# Optimizing a Nanobody Against an Archaeal Ubiquitin, One Edit at a Time

The target was ubiquitin from Sulfolobaceae, in a sequence that may be only one domain of the full protein. Ubiquitin-family proteins are small and compact, and are best known as tags attached to other proteins.

Target sequence: MIKIVLKGPLVSQIGKREIEINATSIFEALSSIDNGKSILIDRNNKIRAGYIILVNGKDWRMLESNYLQPNDIIEIIPVNHGG

The site on this target mixed greasy and charged surface. F27 and E28 lay in one helix, and W60 and R61 in another. The loops supplied K46, I47, E64, S65, N66 and Y67. A good partner therefore had to offer nonpolar side chains in some places and polar or charged ones in others.

The binder was a nanobody, a single antibody domain that touches its target mostly through three loops, CDR1, CDR2 and CDR3. Its residues are numbered sequentially along the chain shown.

Starting design: QVQLVESGGGLVQAGGSLRLSCAASGYISHINDLGWYRQAPGKERELVAGILIKSGRTYYADSVKGRFTISRDNAKNTVYLQMNSLKPEDTAVYYCAAFDGHTVGRMYWGQGTQVTVSS

Computed backbone of the complex, before any changes:
């Protein structure tokens, strides 16, 4: 089981602040949250820009792998464009 | 720009074995990991096993640990899934997957190969 923590407008969009799911990869976890609505992953299977996605406090792009360990915590933070 | 071609699926009795193969081609220099996902009817696609291209480190779903082994032939850009002690619940379409985690955060999928385990 992993824990997903949603921030900002995502809480309203998804209807939850925290979610526990059984996922073993980042892509699997994000797809489950999207539930077909393409909020986090676009129609070309690409993770959308405009979010900071942290796994145990570390940006997903800095991780060794796409794969998750039990009890990992994913934080998803929408980023407003600030000038 | 990444092409994945699976093979090795089929019908097998419970307790049997199958070996799946996936040949990767195209712009593979940016691929972080290769893996196998599966999707049973009415269920979401789930990770089965994955392997990091750089280190060779492997990952498995709990449901297949001890029964399935992922491996890679570095010279041929081919990944394999050895499936032993197969159970009816392993019945699914198995997809090879490649993740580009360094540039764009994109997942590439093969067309899938059917594995059916009968009792």
């Amino acid at each position: 089981m992993i824990k997903i923590v949603l921030k900002g407008p995502l809480v309203s969009q998804i209807g939850k602040r925290e979610i526990e799911i059984n996922a073993t990869s980042i892509f699997e976890a994000l797809s489950s949250i999207d539930n077909g609505k393409s909020i986090l992953i676009d129609r070309n299977n690409k993770i959308r820009a405009g979010y900071i996605i942290l796994v145990n406090g570390k940006d997903w792009r800095m991780l060794e792998s796409n794969y998750l360990q039990p009890n990992d915590i994913i934080e998803i933070i929408p980023v407003n464009h600030g000038g | 720009q990444v092409q994945l071609v699976e093979s090795g699926g089929g019908l097998v009795q419970a307790g049997g074995s199958l070996r799946l193969s996936c040949a990767a081609s195209g712009y593979i220099s940016h691929i972080n990991d290769l893996g196998w996902y599966r999707q049973a009817p009415g269920k979401e696609r789930e990770l089965v096993a994955g392997i990091l291209i750089k280190s060779g480190r492997t990952y498995y779903a709990d449901s297949v640990k001890g029964r399935f082994t992922i491996s890679r032939d570095n010279a041929k850009n081919t990944v394999y899934l050895q499936m032993n002690s197969l159970k009816p619940e392993d019945t699914a379409v198995y997809y090879c997957a490649a993740f580009d985690g360094h540039t764009v955060g994109r997942m590439y999928w093969g067309q899938g190969t059917q594995v059916t385990v009968s009792s």

In the starting design, the binder's D33 in CDR1 hydrogen-bonded to target Y67, while R57 in CDR2 formed a salt bridge with target E64. In CDR3, M107 lay against target F27, and both G105 and M107 made backbone-to-backbone hydrogen bonds, to I47 and N45.

The structures and the outcomes alike are computed: a model's judgment of each predicted interface, not a laboratory assay, decided every verdict. Each mutant was compared with the best design so far, and replaced it only if the calculation favored it.

## 1. V to N at position 104

This CDR3 edit was favored by the calculation, and the mutant became the best design so far. In the starting design, V104 rested against the target's K46, and N104 kept that contact. Elsewhere, the binder's F99 gained a contact with target I47, while Y59 lost one with S65. One plausible reason for the gain is that polar asparagine suits the surroundings of a charged lysine better than greasy valine does.

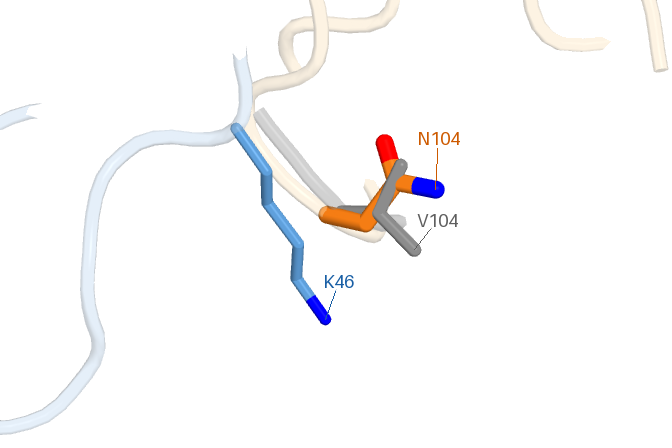
Close-up of V104N, with target residue K46; the old side chain is gray, the new one orange and the target blue. Dashes in these pictures mark polar contacts in a single prediction; only those that persist from model to model count as bonds in the text.

## 2. G to K at position 105

The calculation strongly disfavored this edit, so the best design so far stayed as it was. G105, in CDR3, had paired backbone to backbone with target I47. With lysine there, the model no longer settled on a reliable placement for the residue. Glycine has no side chain, so the likely problem was the bulk of a long one where the two chains ran close together.

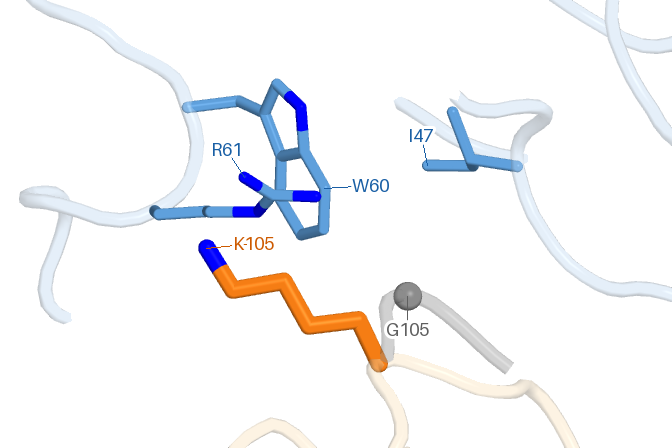
Close-up of G105K, laid onto the earlier design's pose, with target residues I47, W60 and R61.

## 3. D to R at position 33, with G to D at position 105

Together these edits were strongly disfavored by the calculation, and neither was kept. D33, in CDR1, had hydrogen-bonded through its side chain to target Y67 and to the backbone of N66. G105 had again held its backbone pairing with I47. Neither replacement was placed with confidence. The first edit reversed the charge at position 33 and the second added a side chain at position 105, so either could have done the harm, and this mutant cannot say which.

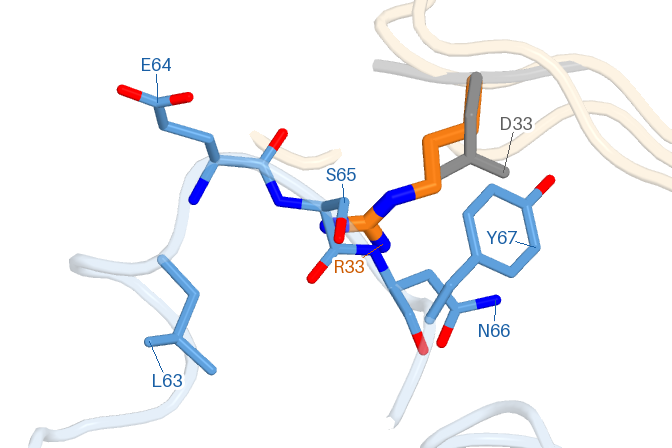
Close-up of D33R, laid onto the earlier design's pose, with target residues L63, E64, S65, N66 and Y67.

## 4. G to K at position 101

This edit was strongly favored by the calculation, and the mutant became the best design so far. G101, in CDR3, had only grazed target W60 and R61. K101 lay against both, and its side chain hydrogen-bonded to the backbone of W60 and L63. The binder's N104 also gained hydrogen bonds to the backbone of I47 and R48, and S55 gained one to E64. There were costs: D33 lost its bond to the backbone of N66, L34 its backbone bond to Y67, and Y37 its bond to N66. The likely benefit was a long, polar side chain where there had been none.

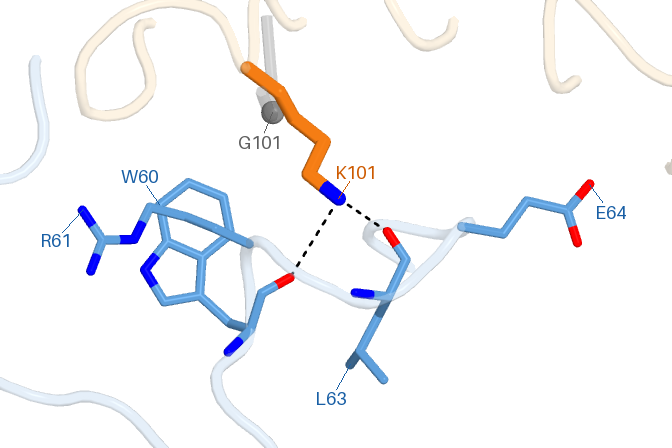
Close-up of G101K, with target residues W60, R61, L63 and E64.

## 5. L to V at position 52

The calculation neither favored nor disfavored this edit, and the best design so far kept its leucine. L52, in CDR2, had touched target E64, S65 and Y67. The shorter V52 held on to E64 and Y67 but let go of S65, while the backbone of L34 regained its hydrogen bond to Y67. A small loss beside a small gain would fit a result this even.

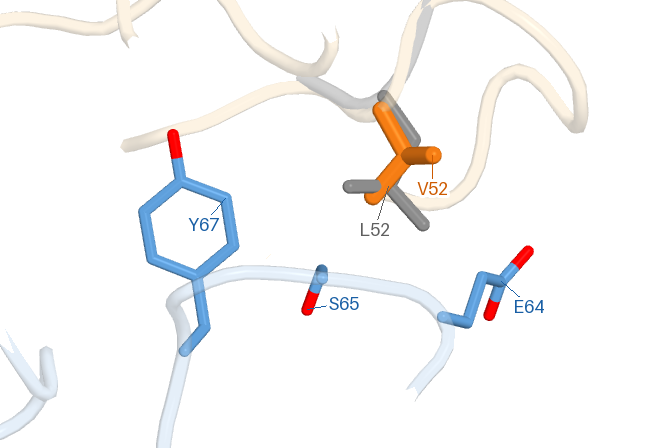
Close-up of L52V, with target residues E64, S65 and Y67.

## 6. K to Y at position 101

This edit was strongly disfavored by the calculation, so K101 stayed. Y101 still had plenty to touch, lying against target W60, L63 and E64, but both of lysine's hydrogen bonds to the target backbone were gone. Elsewhere, D33 and L34 regained backbone-directed bonds, while D33 lost its bond to Y67, E44 its bond to S32, and S55 its bond to E64. The aromatic contact apparently did not make up for the lost hydrogen bonds.

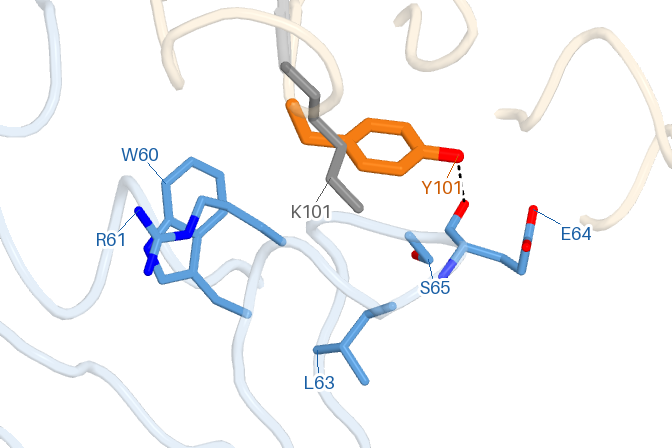
Close-up of K101Y, with target residues W60, R61, L63, E64 and S65.

## 7. N to V at position 104, with M to E at position 107

The pair was strongly disfavored by the calculation, and the best design so far was unchanged. N104 had been hydrogen-bonding to the backbone of target I47 and R48, which valine's side chain cannot do. M107 had rested against F27, where glutamate would bring a negative charge to a greasy ring. Neither new residue had a reliable placement. Both changes look unhelpful on chemical grounds, but they were made together and the blame cannot be divided.

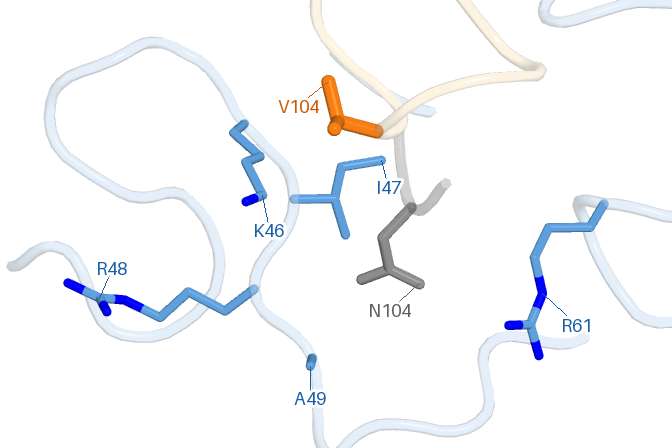
Close-up of N104V, with target residues K46, I47, R48, A49 and R61.

## 8. L to I at position 52, with M to F at position 107

This pair was favored by the calculation, and both edits were carried forward. I52 kept target S65 and Y67 but lost E64. F107 kept M107's contact with F27 and its backbone pairing with N45, and added a contact with I47. Nearby, the binder's Y37 and L47 gained contacts with S25, and Y37 also reached F27. K101 gave up its bond to the backbone of W60, and E44 its bond to S32. A larger, aromatic side chain among nonpolar neighbors may have helped, though the pair does not isolate it.

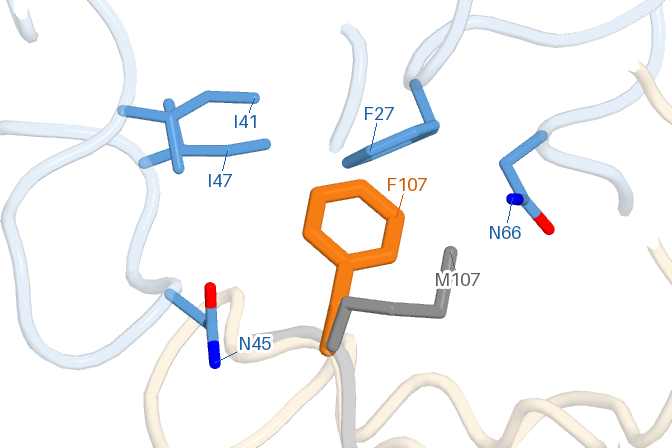
Close-up of M107F, with target residues F27, I41, N45, I47 and N66.

## 9. F to A at position 107

The calculation strongly disfavored this edit, and F107 stayed. A107 still touched target F27 and still paired backbone to backbone with N45, but the contact with I47 disappeared. Around it, Y37 lost F27 and L47 lost S25, while F99 gained F27. Since the backbone pairing survived, the likely loss was the bulk of the phenylalanine side chain.

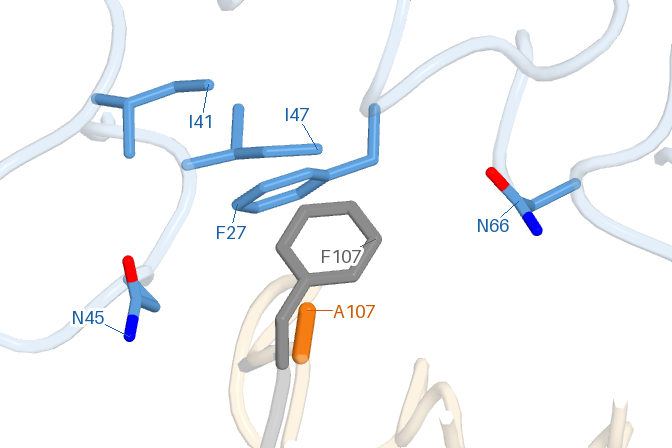
Close-up of F107A, with target residues F27, I41, N45, I47 and N66.

## 10. D to L at position 33

This edit was strongly disfavored by the calculation, and the best design so far kept D33. The aspartate had touched target Y67 and hydrogen-bonded to it. Leucine is of similar size, but its side chain can form no hydrogen bonds, and the model found no dependable position for it. The missing polar group is the likeliest reason.

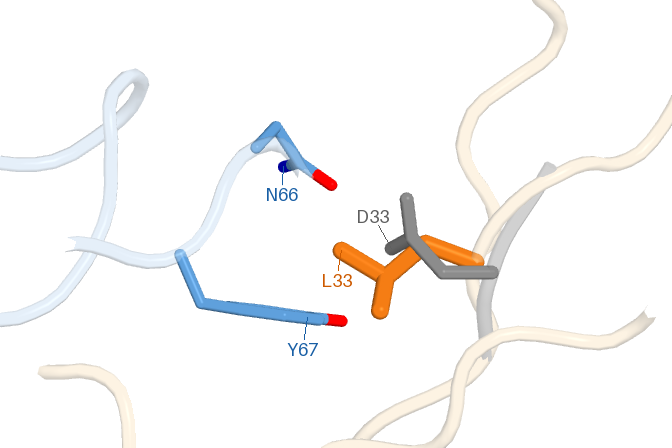
Close-up of D33L, laid onto the earlier design's pose, with target residues N66 and Y67.

## 11. I to V at position 52

This edit was favored by the calculation, and the mutant became the best design so far. I52 had touched target S65 and Y67; V52 touched E64 and S65 instead. One contact was exchanged for another, which does not really explain the gain. Valine had made no difference when it replaced leucine earlier, but that was before F107 was in place, so the value of this residue may depend on its surroundings.

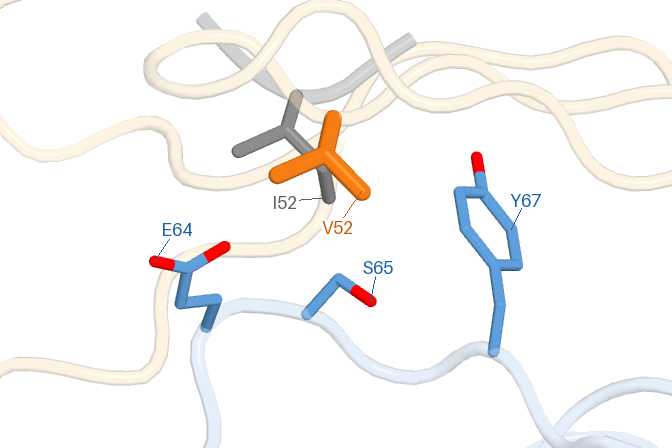
Close-up of I52V, with target residues E64, S65 and Y67.

## 12. G to S at position 50

The calculation strongly disfavored this edit, and G50 was retained. This CDR2 glycine had only brushed target Y67, and S50 made no steady contact at all. The larger changes were next door: D33 lost its contact with S65 and its hydrogen bonds to Y67 and the backbone of N66. New hydrogen bonds from N32 and Y59 to E64 did not compensate. Even a small added side chain seems to have disturbed this spot.

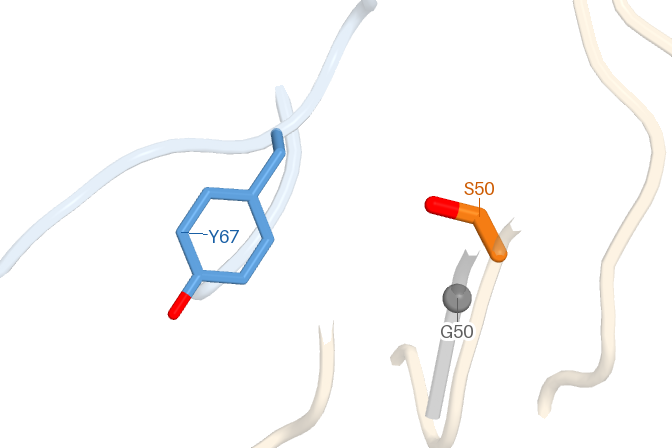
Close-up of G50S, with target residue Y67.

## 13. G to K at position 50

This edit too was strongly disfavored by the calculation, leaving the best design so far intact. Lysine is much larger than serine and carries a charge, and the model could not place it reliably near Y67. The simplest reading is again that this position has little room for a side chain.

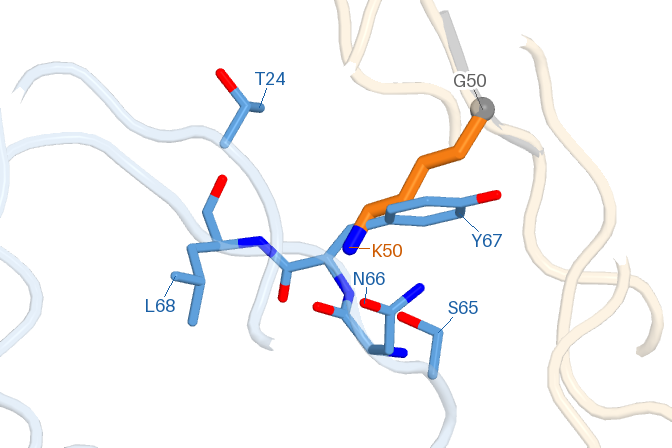
Close-up of G50K, laid onto the earlier design's pose, with target residues T24, S65, N66, Y67 and L68.

## 14. D to M at position 33

The edit was strongly disfavored by the calculation, and D33 stayed once more. By now the aspartate touched target S65 and Y67 and hydrogen-bonded to Y67 and to N66, including the latter's backbone. M33 had no trustworthy placement. Like leucine, methionine is nonpolar and a poor substitute for a side chain whose work was hydrogen bonding.

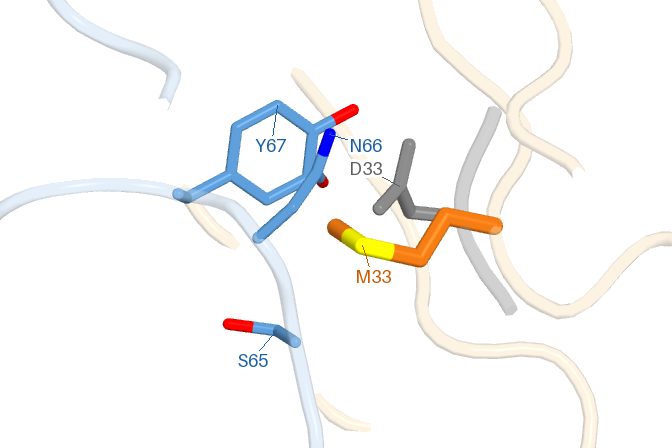
Close-up of D33M, with target residues S65, N66 and Y67.

## 15. N to Y at position 32, with F to D at position 107

Together these edits were strongly disfavored by the calculation, and neither was kept. N32, in CDR1, had made only slight contact with target E64. F107 had been far busier, touching F27, N45, I47 and N66 while pairing backbone to backbone with N45. Neither new residue was positioned with confidence. A small, negatively charged aspartate is a poor match for F27 and I47, but the tyrosine may have contributed.

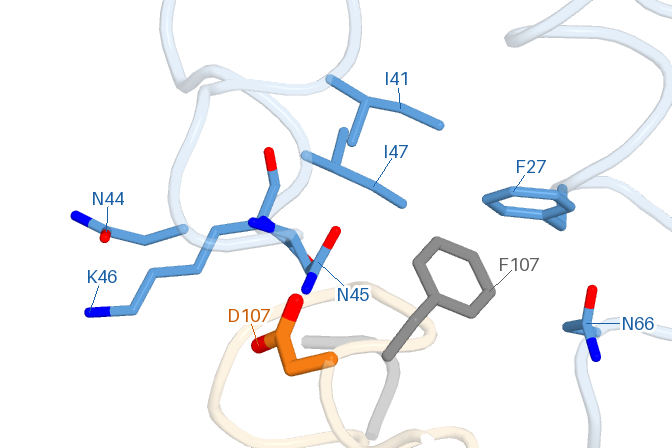
Close-up of F107D, laid onto the earlier design's pose, with target residues F27, I41, N44, N45, K46, I47 and N66.

## 16. F to H at position 107

This edit was strongly disfavored by the calculation, so F107 remained. H107 kept the contact with target F27 and the backbone pairing with N45, and even gained a hydrogen bond to N66. It lost the contact with I47, however, and F99 lost I47 as well. Histidine is also aromatic but more polar, which probably suits these nonpolar neighbors less well.

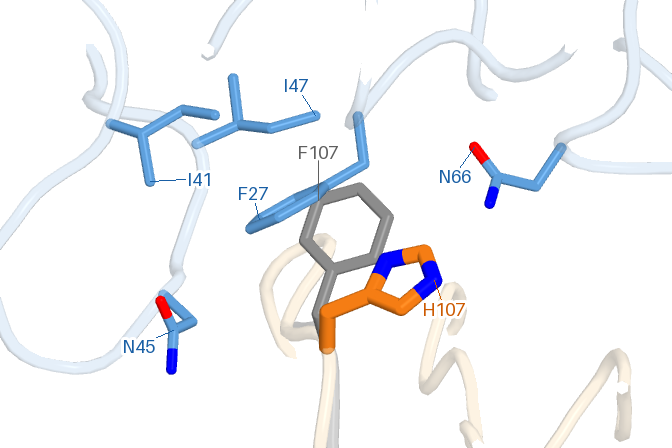
Close-up of F107H, with target residues F27, I41, N45, I47 and N66.

## 17. N to S at position 104

The calculation was indifferent to this edit, and the best design so far kept N104. By this stage the asparagine only skimmed target K46, I47 and W60, while S104 rested against K46. Both side chains are small and polar, which may be why the exchange mattered so little.

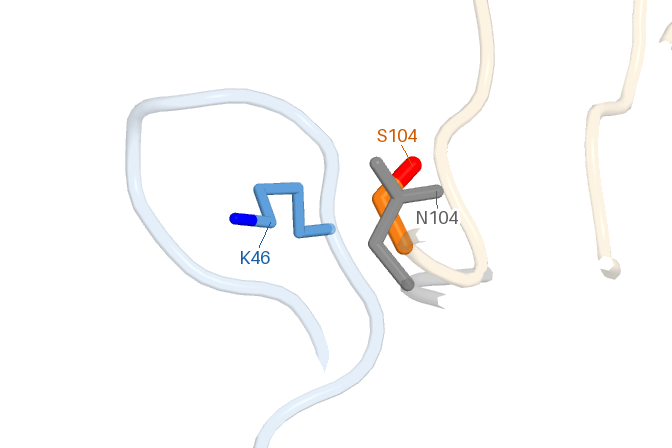
Close-up of N104S, with target residue K46.

## The final design

The best design overall was the mutant reached with V at position 52. It differs from the starting design by K101, N104 and F107 in CDR3 and V52 in CDR2, and the calculation strongly favored it over that start.

Final design: QVQLVESGGGLVQAGGSLRLSCAASGYISHINDLGWYRQAPGKERELVAGIVIKSGRTYYADSVKGRFTISRDNAKNTVYLQMNSLKPEDTAVYYCAAFDKHTNGRFYWGQGTQVTVSS

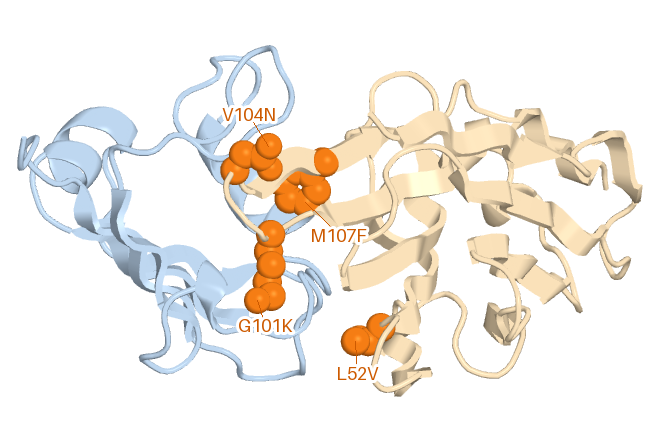
The whole final complex, with the target pale blue, the binder pale orange and the side chains that differ from the start shown as orange spheres.

## What this target wants from a binder

The predictions favor an aspartate at position 33, facing target S65, N66 and Y67. Leucine and methionine each failed there alone; arginine failed too, but only alongside another edit. Nonpolar replacements are best avoided.

At position 107, they favor phenylalanine against F27 and I47. Alanine and histidine were both strongly disfavored, even though each kept the backbone pairing with N45. Acidic residues also fared badly, though only in paired edits. Whether phenylalanine itself beats the original methionine was never tested alone.

Position 101 favors lysine, which can hydrogen-bond to the target backbone around W60 to L63. Glycine and tyrosine were both much less favored.

Positions 50 and 105 are best left as glycine. Every side chain tried at either was strongly disfavored, though aspartate at 105 was tested only in a pair.

Position 104 tolerates small polar residues: asparagine was favored over valine, and serine did about as well. Position 52 accepts modest nonpolar side chains, with valine favored once phenylalanine was at 107.

R57, which forms a salt bridge with E64, and F99, which lies against I47, W60 and N66, also contribute to the final interface. Neither was varied, so their importance is inferred from contacts alone. All of this describes what the calculation prefers; whether any of these designs truly binds remains unknown.